The target is GTP cyclohydrolase I from Lactobacillaceae.

Its sequence is: MFQAGYGRYATYGVIAVLPGEIIDSIWHIIDRNLQGVVPLQNMLNFNLGEKEGKLTITFTEADNAAIKITFDLPYSWNEEFPKEVLAYDDGRSQTILLPSEAS

Our starting minibinder is: LNLPGRVPLRLALVLGEARRYIEDDSDAPEAEKRGFADRVERAWMAGDWRRVRREALRMLRKHRDGARMRRILRRLEAQ

The two are predicted to dock like this:
Amino acid sequence: MFQAGYGRYATYGVIAVLPGEIIDSIWHIIDRNLQGVVPLQNMLNFNLGEKEGKLTITFTEADNAAIKITFDLPYSWNEEFPKEVLAYDDGRSQTILLPSEAS
Amino acid sequence: LNLPGRVPLRLALVLGEARRYIEDDSDAPEAEKRGFADRVERAWMAGDWRRVRREALRMLRKHRDGARMRRILRRLEAQ
């Protein structure tokens, strides 16, 4: 799942609330830090949080509570950032979306 | 899984920057900003990303001002 070279998308909801550099950082985490390191399912969870005023992103998977990996990013925390975003791979394309959009 | 409207990543990034500029920083009248936001949301939910792009281009060209707007416009036109 999440192999590079497939079409990648973002929803309206995501681009309304996240700067492009943070969206790009999520894809970089998938491509450089997760791929080949942990088994990736169709739906990935990314929790956005703050550590000392800076953004953190925590990767989890719904059916694997043992996998929880946190990345410290150099960007300032903004209270208006969503607390969670999802990445979904349907086998043909890959989409970053908000939890409220996955119904 | 039933996904809402979405756009290719590179276009989505430019549209997000364009939307923020149009709504937050441009000199467009408030009524035009609200109309733009509504039309973009409807087009996006219909999966009509070409219309989303056209609406953003129309607003940027009508209310063009400064280097940031021109950079966004050039990037959007390249999509």

Every structure and binding outcome here is a computed prediction, not a measurement.

We begin with V7A. In the binder's opening loop, V7 makes a backbone-to-backbone hydrogen bond with target A10. According to the prediction, this swap makes the binder far better at holding the target, so we carry it forward. Alanine keeps the bond, and binder L13 loses touch with target G20. Those contacts don't explain the gain, though a smaller side chain may let the loop settle more easily.

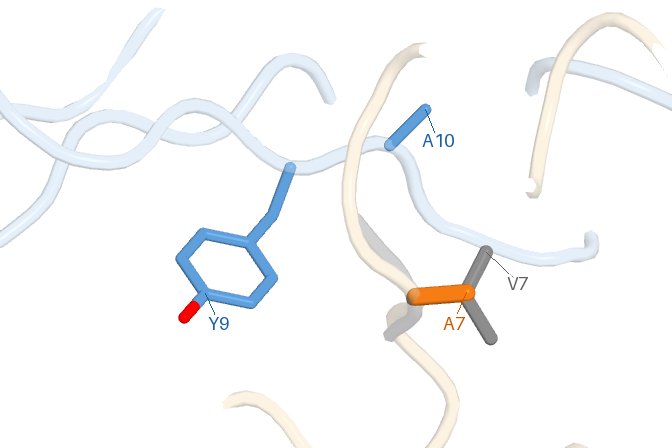
V7A beside target Y9 and A10, with the old side chain in gray, the new one in orange and target residues in blue. The close-ups each come from a single predicted structure, whose polar contacts are dashed; the text goes by what most predictions agree on, which may be fewer bonds.

Next comes A7P+W44R. A7 holds that backbone bond, while W44, on the binder's second helix, rests against target T11, Y12 and I15. Per the model, the pair probably impairs recognition severely, and we drop it. No reliable bound arrangement emerges. Either swap could be responsible: proline has no backbone NH to donate, and arginine brings charge to a largely nonpolar patch.

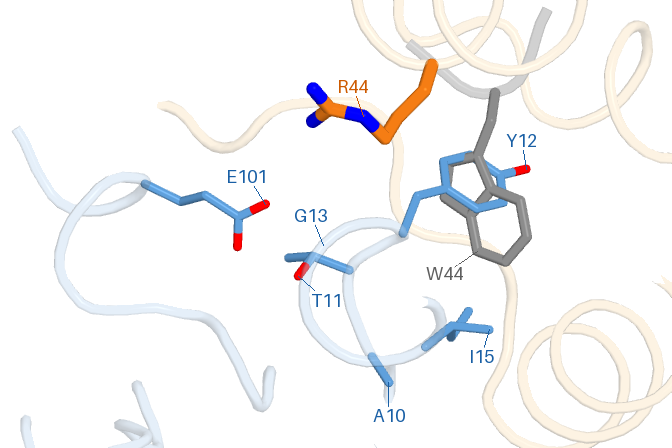
W44R among target A10, T11, Y12, G13, I15 and E101.

Now consider R6H+W44A. Binder R6 lies along target Y9, T11 and T95 and hydrogen-bonds to S93 and T95, while W44 covers the patch around target Y12. Against the best design so far, this variant likely loses heavily on predicted binding. The model cannot place it with confidence. Both side chains shrink, plausibly giving up reach at one site and buried surface at the other.

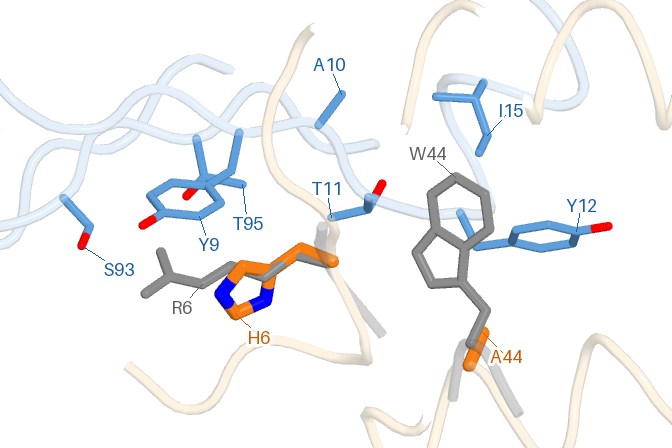
R6H+W44A with target Y9, A10, T11, Y12, I15, S93 and T95.

The next step is R20L+W44M. From the binder's first helix, R20 hydrogen-bonds to the backbone of target I15, a residue that binder W44 also touches. With these swaps, the binder is predicted to hold the target much less firmly. Its position becomes uncertain. A leucine side chain cannot hydrogen-bond, and methionine lacks tryptophan's broad ring, so either loss may matter.

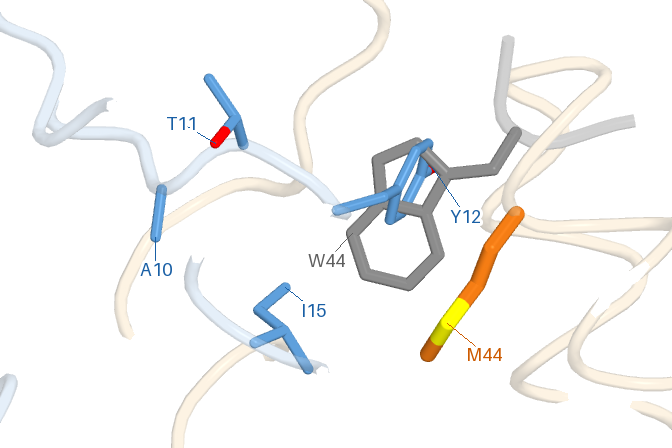
W44M near target A10, T11, Y12 and I15.

Back in the loop, R6Q+P8S changes the arginine bonded to target S93 and T95, and the proline leaning on target Y9. This variant's predicted grip is far looser than before. We have no trustworthy contacts to read, but glutamine may fall short of arginine's partners, and serine may slacken a loop that proline stiffens.

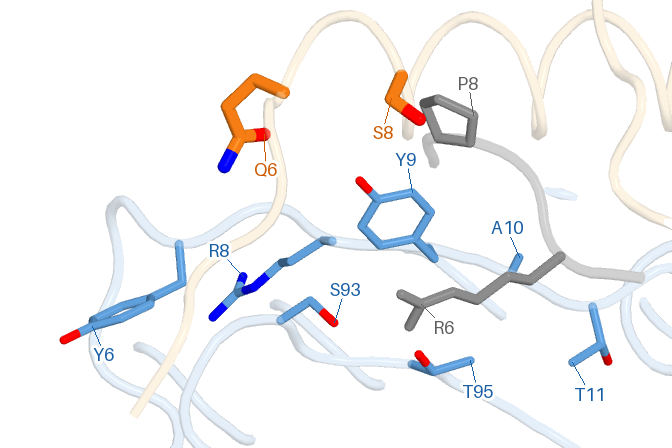
R6Q+P8S laid onto the earlier design's pose, with target Y9, T11, S93 and T95 among the residues drawn.

What about L13H? This leucine, on the binder's first helix, touches target I23. Predicted binding worsens sharply, and leucine stays. Yet histidine meets target G20, I23 and D24, hydrogen-bonding to D24 and the backbone of G20. The contacts don't explain the loss, and they show that extra hydrogen bonds are no guarantee of a better design.

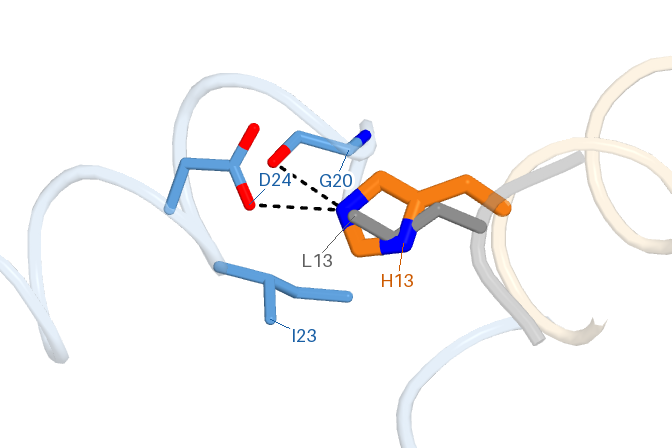
L13H facing target G20, I23 and D24.

Then we have R6E+L9F. R6 bonds to target S93 and T95. L9, on the first helix, pairs its backbone with target R8 and nestles against R8 and W27. According to the prediction, the swaps make the binder much worse at holding the target. No convincing complex results. Glutamate reverses the charge and cannot donate arginine's hydrogen bonds, while phenylalanine may be too bulky.

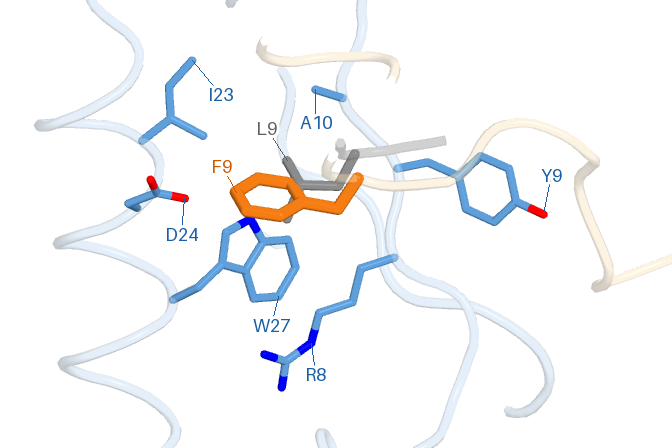
L9F laid onto the earlier design's pose, near target R8, Y9, A10, I23, D24 and W27.

In P8R+L13F, we replace the proline touching target Y9 and the leucine touching target I23. Per the model, this probably does major harm to recognition. The binder's placement is unresolved, so a floppier loop and a crowded helix face both remain possible causes.

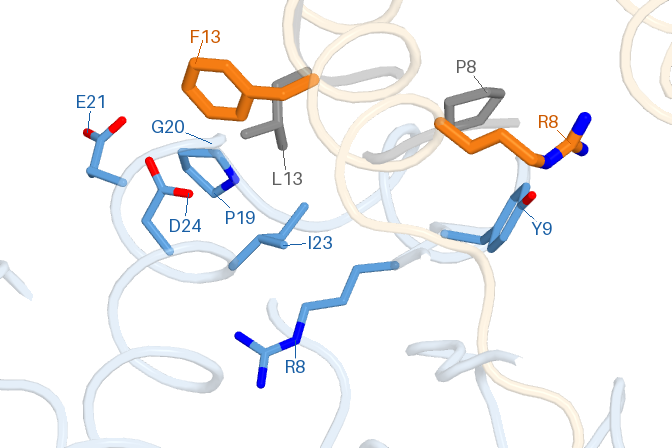
P8R+L13F laid onto the earlier design's pose, with target residues including Y9, G20, I23 and D24.

G5A+P8V alters two loop positions. G5 shares a backbone hydrogen bond with target Y12, and P8 sits against target Y9. Against the best design so far, the pair likely loses on computed binding by a wide margin. There is no dependable pose. Glycine and proline both have unusual backbone preferences, so replacing either could reshape the loop.

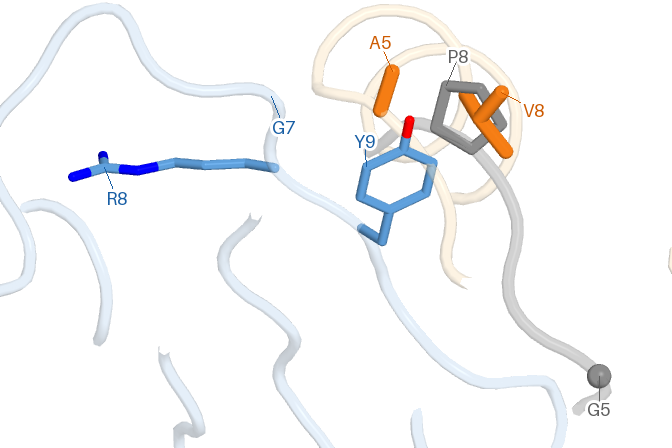
G5A+P8V laid onto the earlier design's pose, beside target G7, R8 and Y9.

R6H+R19H replaces two binder arginines. R6 bonds to target S93 and T95, and R19, on the first helix, both touches and hydrogen-bonds to target Y12. With these swaps, the modelled binder holds the target far less firmly. H6 still meets target Y9 and T11 but loses S93 and T95, and H19 only grazes target Y12. The missing bonds may outweigh a new contact between binder L3 and target L97.

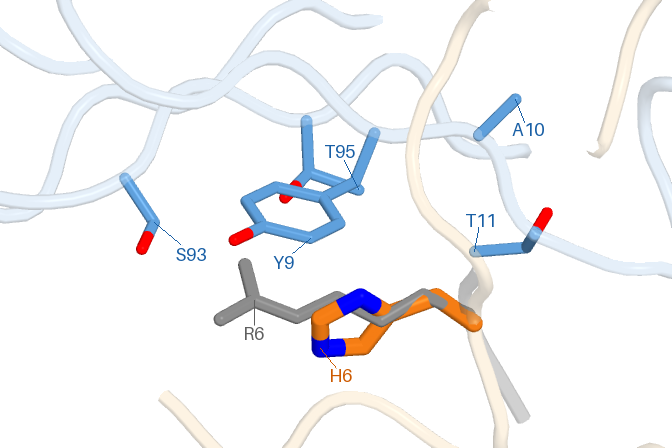
R6H with target Y9, A10, T11, S93 and T95.

Now take L3I+A12K. In the loop, L3 rests on target Y88, while A12, on the first helix, just brushes target A10 and I15. The variant's computed grip is much looser than before. Its bound position is unclear. Isoleucine's branching may fit poorly, or a long, charged lysine may find no room beside those nonpolar residues.

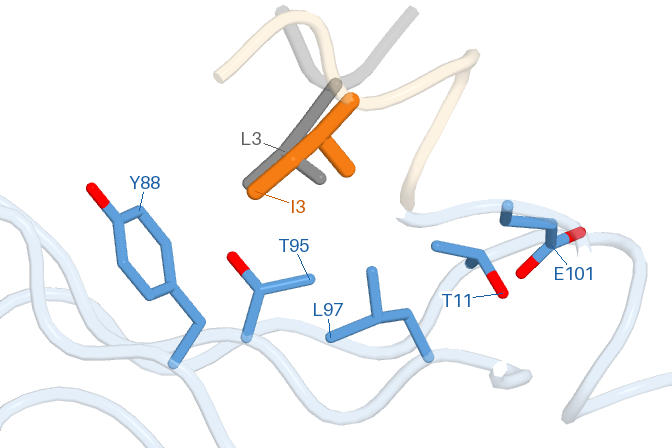
L3I near target T11, Y88, T95, L97 and E101.

The next step, L13H+R19I, changes the leucine against target I23 and the arginine bonded to target Y12. Predicted binding improves, and both swaps join V7A in the best design so far. H13 contacts target G20, I23 and D24 and hydrogen-bonds to D24, while I19 only skims target Y12 and I15. Binder R20 gains contact with target A16 and L18, including a bond to the L18 backbone, and binder G5 loses its bond to target Y12.

Remember that L13H alone loses badly, so R19I makes the difference when histidine is present. Perhaps releasing target Y12 lets the helix settle in a way that suits H13 and R20. We don't know what R19I would do alone.

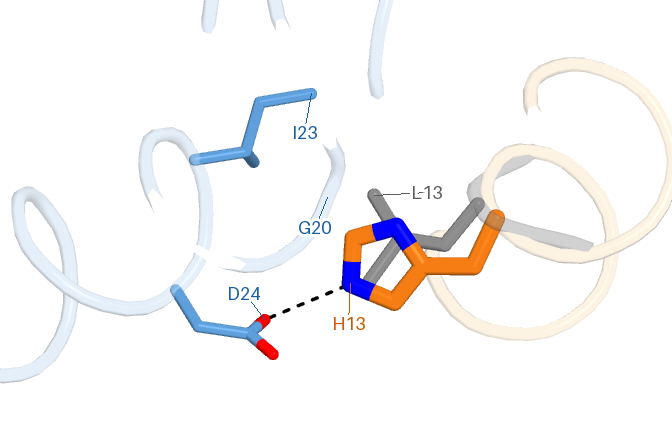
L13H, as part of L13H+R19I, beside target G20, I23 and D24.

From there we try G5V+E41R. G5 now has only faint contact with target A10, T11 and Y12, and E41, on the second helix, lies against target Y12. According to the prediction, the pair makes the binder better at holding the target, so we keep both. V5 remains at the margin, and R41 stays against target Y12. Binder M45 now joins it there, and binder P4 gains target T11 and E101, though binder L3 loses target T95. Arginine's positive charge may suit the tyrosine ring, or valine may reposition the loop; we cannot separate the two.

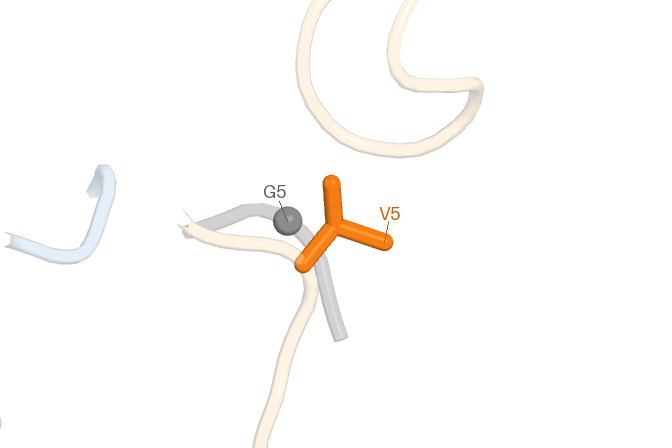
G5V, with no target residue close enough to be drawn.

E23S replaces a binder glutamate that scarcely reaches target Y12. Per the model, it probably leaves recognition about where it is, and we don't carry it forward. Serine makes no consistent target contact, which suggests this position contributes little either way.

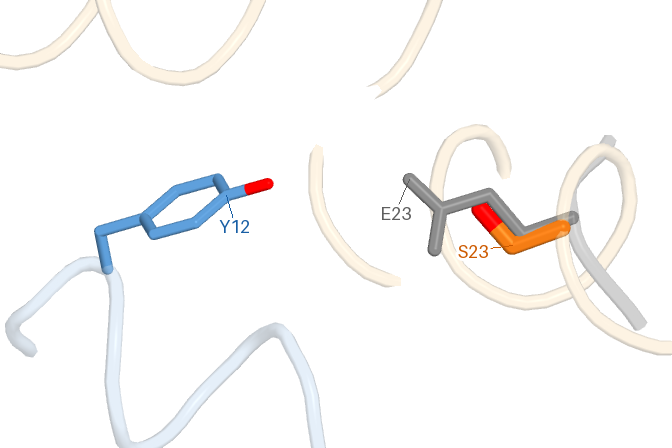
E23S near target Y12.

Next is A7L+I19L. A7 makes the backbone bond to target A10, and I19 lightly touches target Y12 and I15. Against the best design so far, this likely loses badly on predicted binding. The model finds no pose it can trust. Crowding at position 7 would fit alanine's advantage over valine, but the swap at 19 could also contribute.

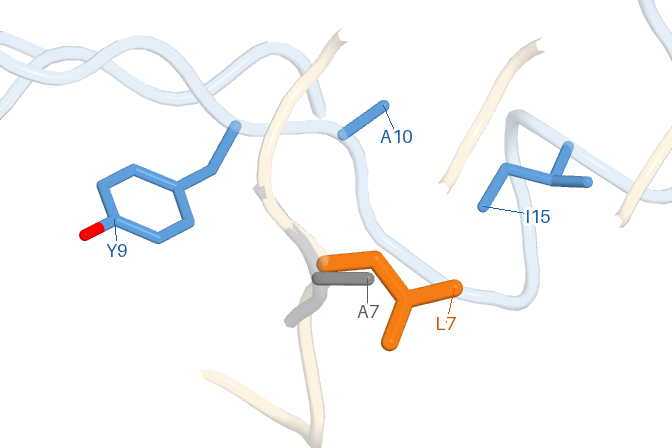
A7L beside target Y9, A10 and I15.

R20F changes the arginine that now bonds to the backbones of target I15 and L18 and lies across A16, L18 and P19. With this swap, the binder is expected to hold the target far less firmly. Phenylalanine keeps only the contact with target P19. The likely reason is that exposed backbone carbonyls call for a hydrogen-bond donor, which this ring cannot supply.

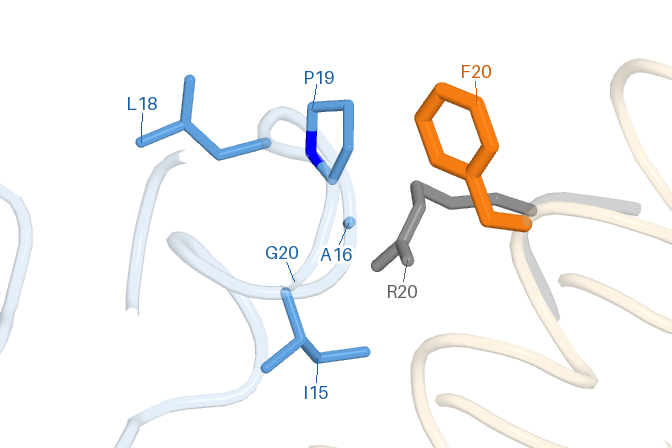
R20F with target I15, A16, L18, P19 and G20.

R6N changes just the loop arginine that spans target Y9 and T11 and bonds to S93 and T95. This variant's predicted grip is far looser than before. No credible placement emerges. Asparagine can hydrogen-bond, but it is short and neutral, so reach or charge probably matters. That fits the losses in the pairs carrying histidine, glutamine or glutamate here.

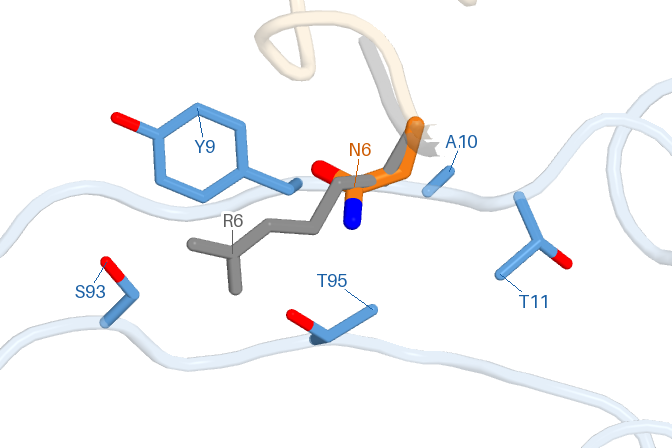
R6N with target Y9, A10, T11, S93 and T95.

The best design overall is V7A+L13H+R19I+G5V+E41R. Its interface is modelled with confidence, and its predicted binding is far better than that of the starting design.

Its sequence is: LNLPVRAPLRLAHVLGEAIRYIEDDSDAPEAEKRGFADRVRRAWMAGDWRRVRREALRMLRKHRDGARMRRILRRLEAQ

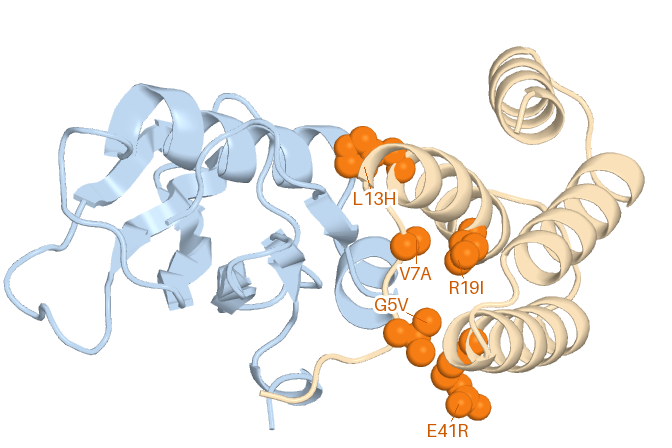
The whole final complex, with the target in pale blue, the binder in pale orange and the side chains that differ from the start as orange spheres.

So what does this target want? The predictions favor a binder that pairs its backbone with target A10 and R8 through positions 7 and 9, with a small alanine at 7. They favor long hydrogen-bond donors at two sites: R6 for target S93 and T95, and R20 for the backbone of target I15 and L18. Single swaps support those choices at 6, 7 and 20.

Paired swaps give less direct support for leucines at 3 and 9, proline at 8, valine at 5 with arginine at 41, and the broad ring of W44 beside target Y12. Histidine at 13, facing target D24, is favored with isoleucine at 19, but not with arginine there. The predictions argue against shortening R6, making position 20 nonpolar, adding bulk at 7, or giving up P8 or W44.